A binder to this site on the UPF0033 domain-containing protein faces a mixed chemical problem. Exposed leucine, proline and tryptophan side chains lie among lysines, an arginine and aspartates, so one surface must cover nonpolar patches while accommodating charges of both signs. The binder is a nanobody, numbered sequentially along its chain. All structures and binding changes described here are computational predictions, not observations.

Target sequence: MSDFKVAPDGLEVAAVLDAKGLSCPMPLLRTKKEIGKLKSGEILQVDGTDPGSRNDIPGWCERAGHEYLGEKEESGYISFFIKKG

Starting nanobody: EVQLVESGGGLVQPGGSLRLSCAASGVISGNYSMGWFRQAPGKGREFVATHTSLFGRDRTNYADSVKGRFTISRDNAGNSVYLQMNSLRAEDTAVYYCLFIGVRVSPYEEDPEYWGQGTQVTVSS

In silico complex, binder last:
């Protein structure tokens, strides 16, 4: 099944990263930098337009020890939600 | 440190073709993105195309303005990337820069970023 994980409603985010208009690998690199500023358990929202991020962000989270909570499709972009491990 | 050397630029008529090459000074492996940006006079650098190898997946990305006309590829050794530019237009005139970005898994490691010195592409009658 190649469906993308949908994030729960009502998440309380600690920060929002605007990565709209950025192309691979820039959304992931910016995500990596921003989540480093958070405390364990805090949630980062990443807004992006690069479809490759739908695979890159969860893949990196798995390897870096963060929890990927899923995505939400918005008008013209996708929001990704990551809980810092 | 990785050094990047671009080649293949030149003067070409509209509708023509050029092939750019970017050679890296070493073996490129692991998680990375390598590709091309361009800068026309008086403008900022604009994304053109990338080849990305991340977490066992390879893919290419293109700016909308070049889709269907430009093709990025790399050699089997992974030390070079190429940009085949077909159906060239005057608005493609720019200095084309090769870019390498290494992608580290650890959030505490810096991701290496290297740029070439650029190769001029001029599309003119």

In the starting model, the binder's CDR2 lies against target C24, D56 and the helical surface around W60. CDR3 covers target P25 and L29 and meets K32 through backbone hydrogen bonds and a salt bridge. Each trial makes substitutions in the incumbent, the best design so far, and is judged against it.

Trial 1. P107→E, in CDR3, is predicted to stabilize the complex greatly. The proline only grazes target K32 and W60, whereas the glutamate lies along K32, I35 and G36 and hydrogen-bonds to H66. The neighboring binder residue Y108 also gains a hydrogen bond to target K84. A flexible, polar side chain plausibly lets this stretch of loop engage a basic edge of the site. The variant becomes the incumbent.

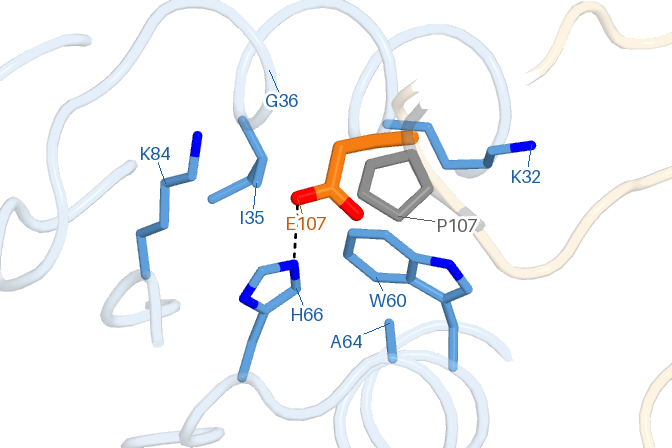
P107→E near target K32, I35, G36 and H66, with the old side chain gray, the new one orange and target residues blue. These views use one predicted model apiece and draw its polar contacts as dashes; only those that persist from model to model count as bonds in the text.

Trial 2. With T52→V, in CDR2, the modelled hold on the target is tighter. Both residues rest against target C24. Valine keeps the branched shape of threonine but has a methyl in place of the hydroxyl, which probably suits the largely nonpolar cysteine better. V52 is carried forward.

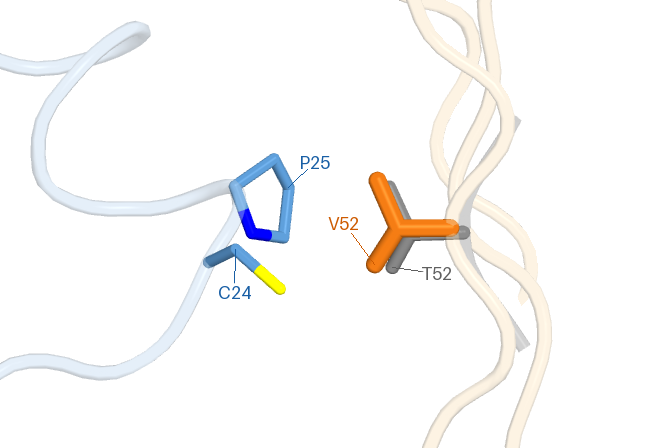
T52→V beside target C24 and P25.

Trial 3. Carrying V105→Y in CDR3, the binder is expected to bind less readily. The backbone hydrogen bond to target W60 and the contact with R63 survive, but the contact with A64 is lost. The ring apparently cannot settle where the compact valine does, and V105 stays.

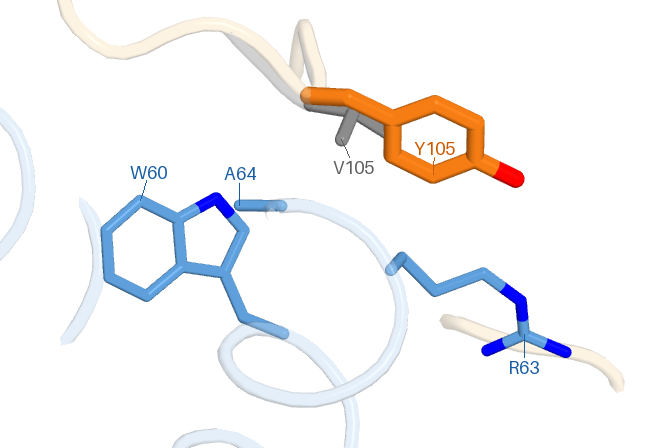
V105→Y beside target W60, R63 and A64.

Trial 4. V105→W is predicted to reduce affinity sharply. Like tyrosine, tryptophan retains target W60 and R63 but loses A64. A salt bridge that the incumbent makes between binder R59 and target D50 also disappears, suggesting that the larger ring disturbs the fit beyond its own position. It is rejected.

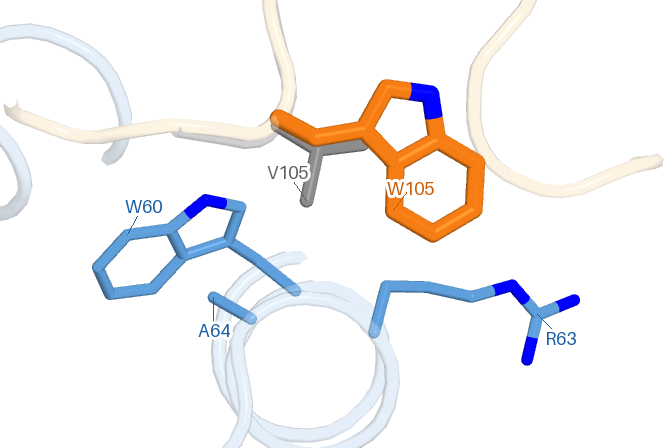
V105→W beside target W60, R63 and A64.

Trial 5. Together, F55→V in CDR2 and D111→T in CDR3 greatly weaken computed binding. In the incumbent, F55 spreads over target L28, D56, G59, W60 and R63, while D111 touches L29 and forms a salt bridge with K32. The variant has no reliable bound structure. It gives up both an aromatic face and a charge, and the trial cannot apportion the loss. Neither substitution is kept.

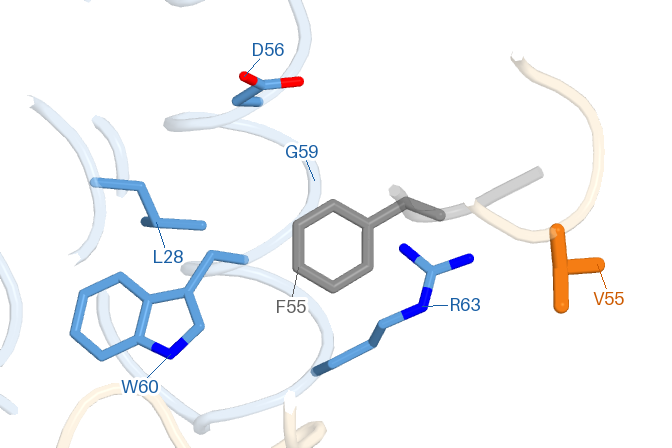
F55→V near target L28, W60 and R63, with the variant overlaid on the earlier design's pose.

Trial 6. E107→P is predicted to destabilize the complex severely. The restored proline only brushes target K32, without reaching I35, G36 or H66. Binder Y108 loses its bond to target K84, and I101 leaves L29. Binder S106 and E109 regain backbone bonds to K32, and V103 returns to P25, evidently without compensating. The reversal supports trial 1, and E107 remains.

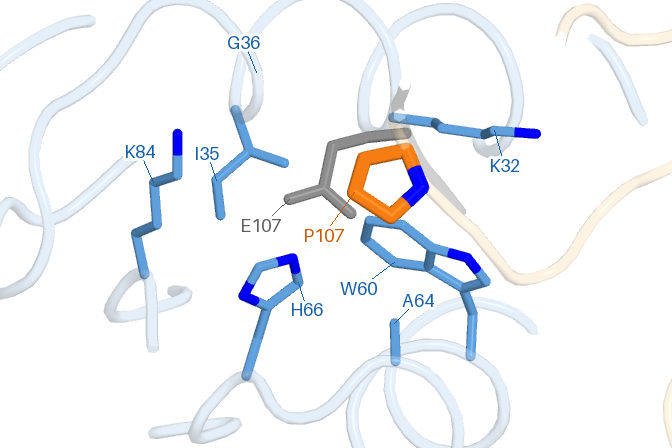
E107→P near target K32, I35, G36 and H66.

Trial 7. E107→D loosens the modelled hold. Aspartate keeps the charge and the hydrogen bond to target H66, but sits against W60 instead of K32, I35 and G36. Binder V103 gains target P25, while the links from binder Y108 to K84 and binder R59 to D50 are lost. Negative charge alone therefore seems insufficient, and the incumbent stands.

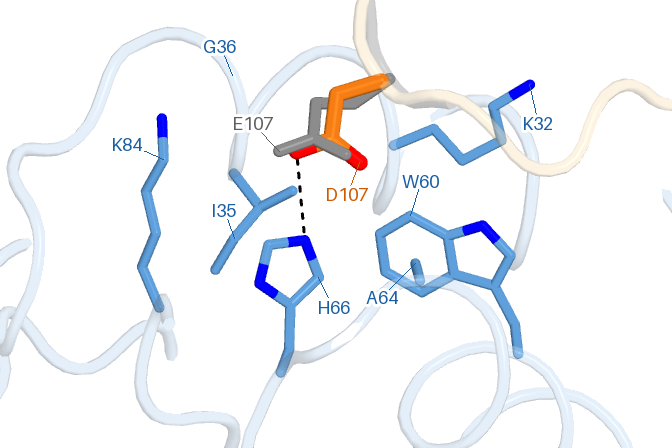
E107→D near target K32, W60, H66 and K84.

Trial 8. With R59→H, in CDR2, the binder is expected to bind about as before. Arginine touches target C24 and G52 and forms salt bridges with D50 and D56. Histidine keeps C24 and hydrogen-bonds to D56, and binder T50 now also meets C24. These interactions may offset the lost ion pairs, whose worth is often modest near solvent. With no clear gain, R59 stays.

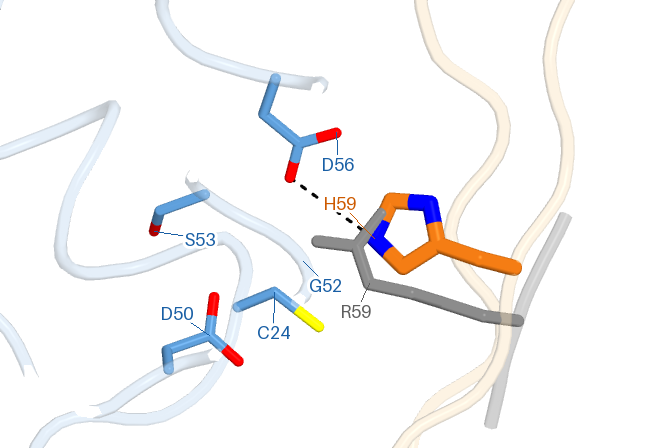
R59→H near target C24, D50, G52 and D56.

Trial 9. D111→G is predicted to reduce affinity greatly. Glycine removes the side chain that touches target L29 and pairs with K32, and the model no longer places the binder with confidence. Made alone, this substitution shows that the position matters, probably through the salt bridge, although added loop flexibility could contribute. D111 is retained.

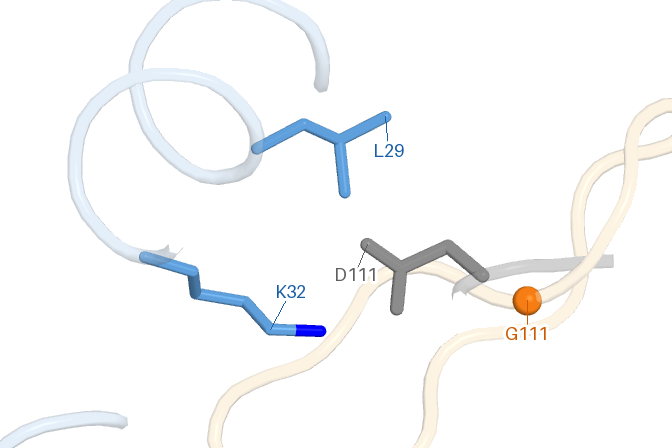
D111→G near target L29 and K32, with the variant superimposed on the earlier design's pose.

Trial 10. L54→V in CDR2, combined with D111→Y, weakens computed binding severely. The incumbent's L54 leans on target D56. Valine shortens that side chain, and tyrosine replaces the partner of target K32 with a bulky neutral ring. No dependable pose emerges, and either substitution could be responsible. Both are discarded.

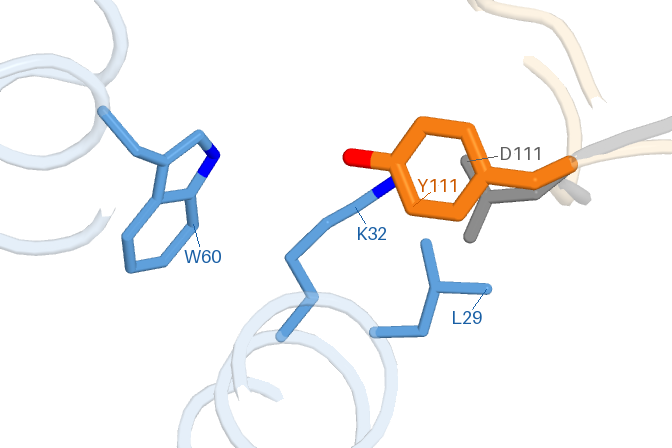
D111→Y near target L29, K32 and W60, with the variant overlaid on the earlier design's pose.

Trial 11. F55→W with G102→R, in CDR2 and CDR3 respectively, is predicted to stabilize the complex. Tryptophan gives up target L28 but still covers D56, G59, W60 and R63, and it adds a hydrogen bond to the D56 backbone, as an indole NH can and a phenyl ring cannot. Binder R57 gains a hydrogen bond to target N55, and E107 now touches W60. Position 102 has no persistent target contact before or after. The contacts point toward W55, but neither substitution is tested alone, so the gain belongs to the pair. Both enter the incumbent.

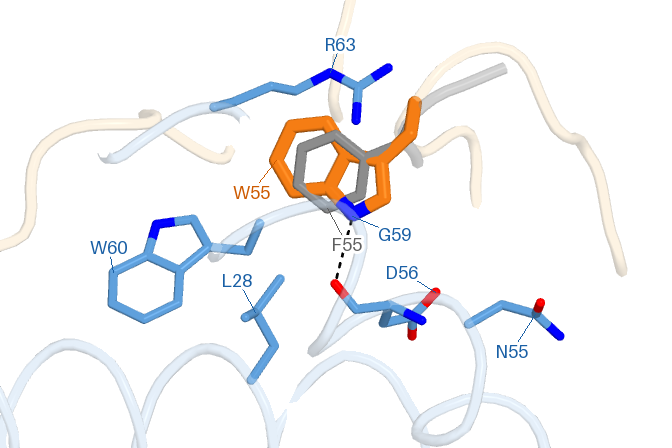
F55→W among target L28, N55, D56, G59, W60 and R63.

Trial 12. L54→R makes the modelled hold much looser. An arginine beside target D56 might seem complementary, yet no trustworthy complex is obtained, so there are no new contacts to explain the result. One possibility is that a long cation fits poorly in a loop already carrying R57 and R59. L54 stays.

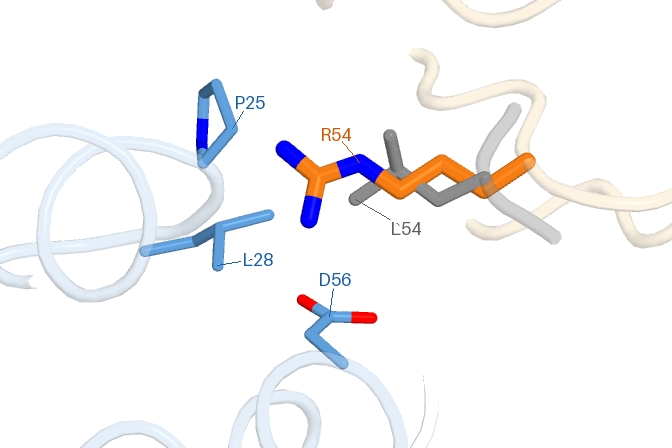
L54→R near target P25, L28 and D56, with the variant superimposed on the earlier design's pose.

Trial 13. Carrying I101→K in CDR3, the binder is expected to bind less readily. Isoleucine spans target P25 and L29, whereas lysine reaches only L29. Elsewhere, binder framework residues F47 and N61 lose target S23 and C24, respectively, and R57 loses its bond to N55. This nonpolar patch seems to prefer a branched hydrocarbon to a charged chain, and I101 is kept.

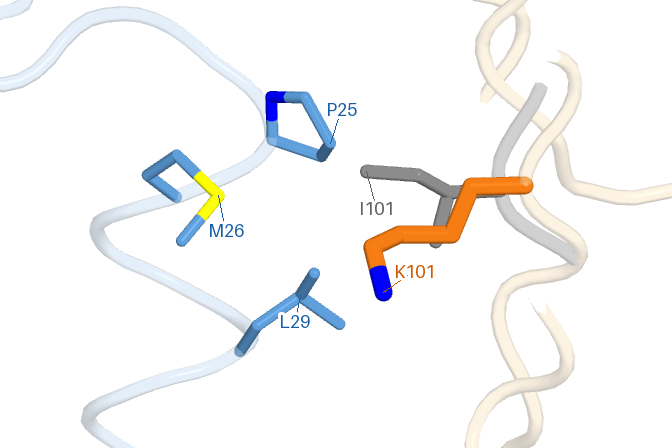
I101→K beside target P25, M26 and L29.

Trial 14. L54→T is predicted to reduce affinity. Threonine trades leucine's nonpolar contact with target D56 for a hydrogen bond, while binder R57 loses target N55 and binder N61 loses C24. Together with the arginine result, this suggests that leucine's shape is worth more here than a polar partner for the aspartate. The incumbent is unchanged.

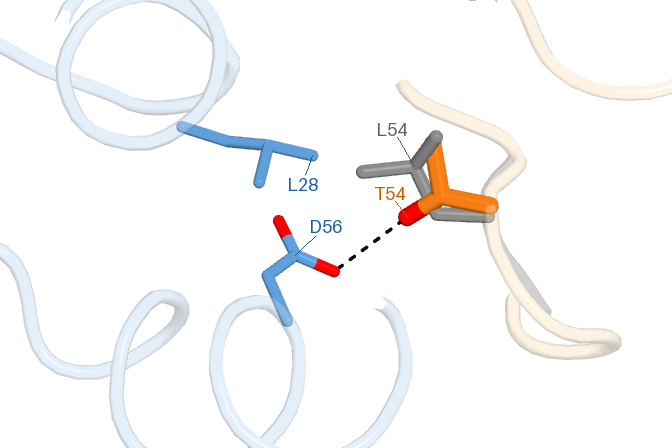
L54→T beside target L28 and D56.

Trial 15. E107→T leaves computed binding essentially as it is. Threonine retains target W60 and the hydrogen bond to H66 but gives up K32, I35 and G36. Binder Y108 takes over G36, and D111 settles against K32. Negative charge at 107 thus appears dispensable. Aspartate reaches the same target residues as threonine yet fares worse against its own incumbent, perhaps because it also costs the Y108 bond to target K84, which survives here. E107 remains.

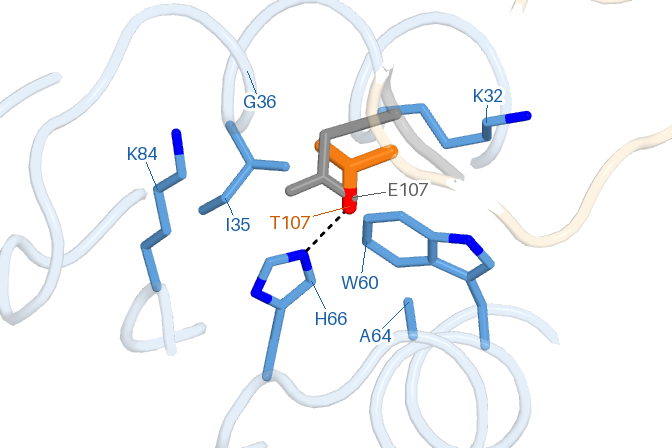
E107→T near target K32, G36, W60 and H66.

Trial 16. Y108→P with D111→G, both in CDR3, is predicted to destabilize the complex greatly. Neither new residue keeps a lasting target contact, so the hydrogen bond to K84, the contact with L29 and the salt bridge to K32 all go. Binder E107 also withdraws from K32, I35 and G36, though V103 gains P25. Because D111→G alone is already very damaging, the proline's share is unknown. The pair is rejected.

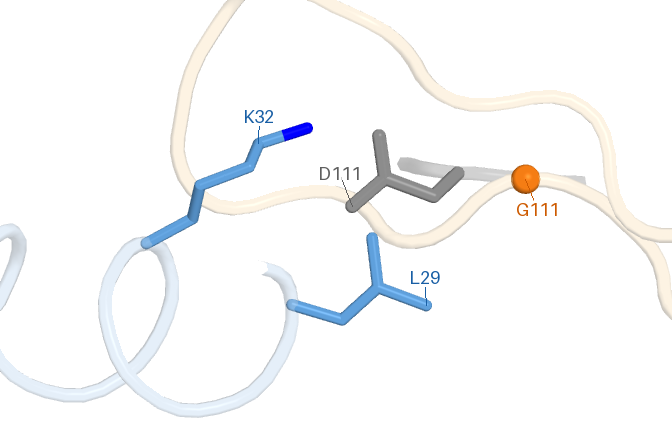
D111→G near target L29 and K32.

Trial 17. L54→Y with E107→G leaves the modelled hold far looser. Tyrosine puts a large ring where leucine meets target D56, and glycine removes the side chain that bonds to H66 and lines the neighboring helix. The binder cannot be positioned reliably, and the two effects cannot be separated. Neither is adopted.

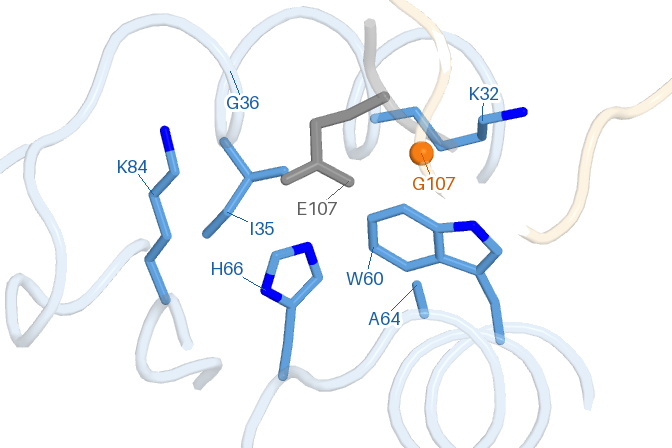
E107→G near target K32, I35, G36, W60 and H66.

Trial 18. With S33→Y, in CDR1, the binder is expected to bind less readily. Serine touches only target P25. Tyrosine adds C24, L28 and a hydrogen bond to D56, and binder Y108 gains G36. However, binder V52 loses target C24, W55 no longer lies against D56, and R57 loses its bond to N55. The ring seems to win its contacts by displacing CDR2, and S33 is retained.

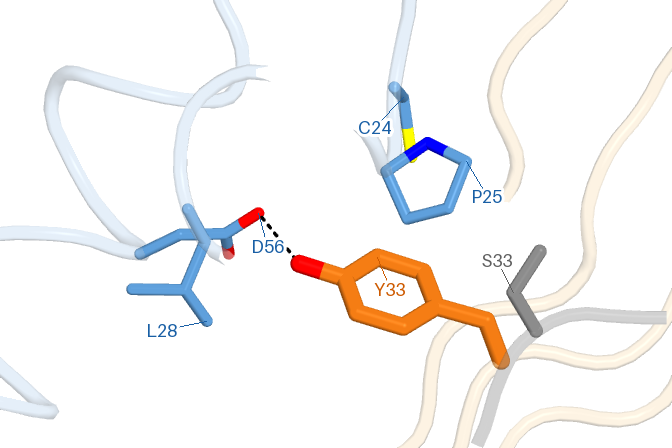
S33→Y among target C24, P25, L28 and D56.

The best design overall is the incumbent from trial 11, carrying T52→V, F55→W, G102→R and P107→E. It is predicted to bind far better than the starting nanobody, and its interface is modelled with confidence.

Final nanobody: EVQLVESGGGLVQPGGSLRLSCAASGVISGNYSMGWFRQAPGKGREFVATHVSLWGRDRTNYADSVKGRFTISRDNAGNSVYLQMNSLRAEDTAVYYCLFIRVRVSEYEEDPEYWGQGTQVTVSS

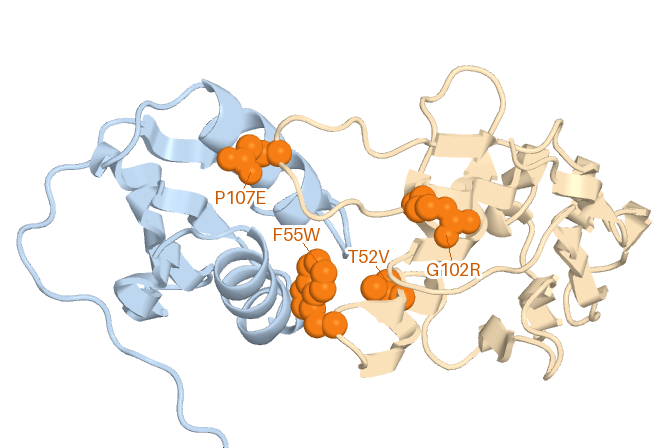
The whole final complex, with the target pale blue, the binder pale orange and side chains that differ from the start as orange spheres.

For this target, the predictions favor well-fitted nonpolar residues at the center of the interface: binder V52 against target C24, L54 against D56, I101 across P25 and L29, and a compact V105 beside R63 and A64. They also favor an aromatic residue at binder position 55 over the target's W60 helix, although tryptophan's advantage is seen only together with R102.

At the basic edge, the models favor binder D111 paired with target K32, and glutamate or threonine at 107 bonded to H66, with Y108 free to reach K84. Binder position 59 accepts arginine or histidine as a partner for target D56. The predictions disfavor aromatic bulk at binder positions 33 and 105, arginine or threonine at 54, lysine at 101, proline or aspartate at 107, and removal of the side chain at 111. An added contact appears to be of little use when it unseats the residues around it.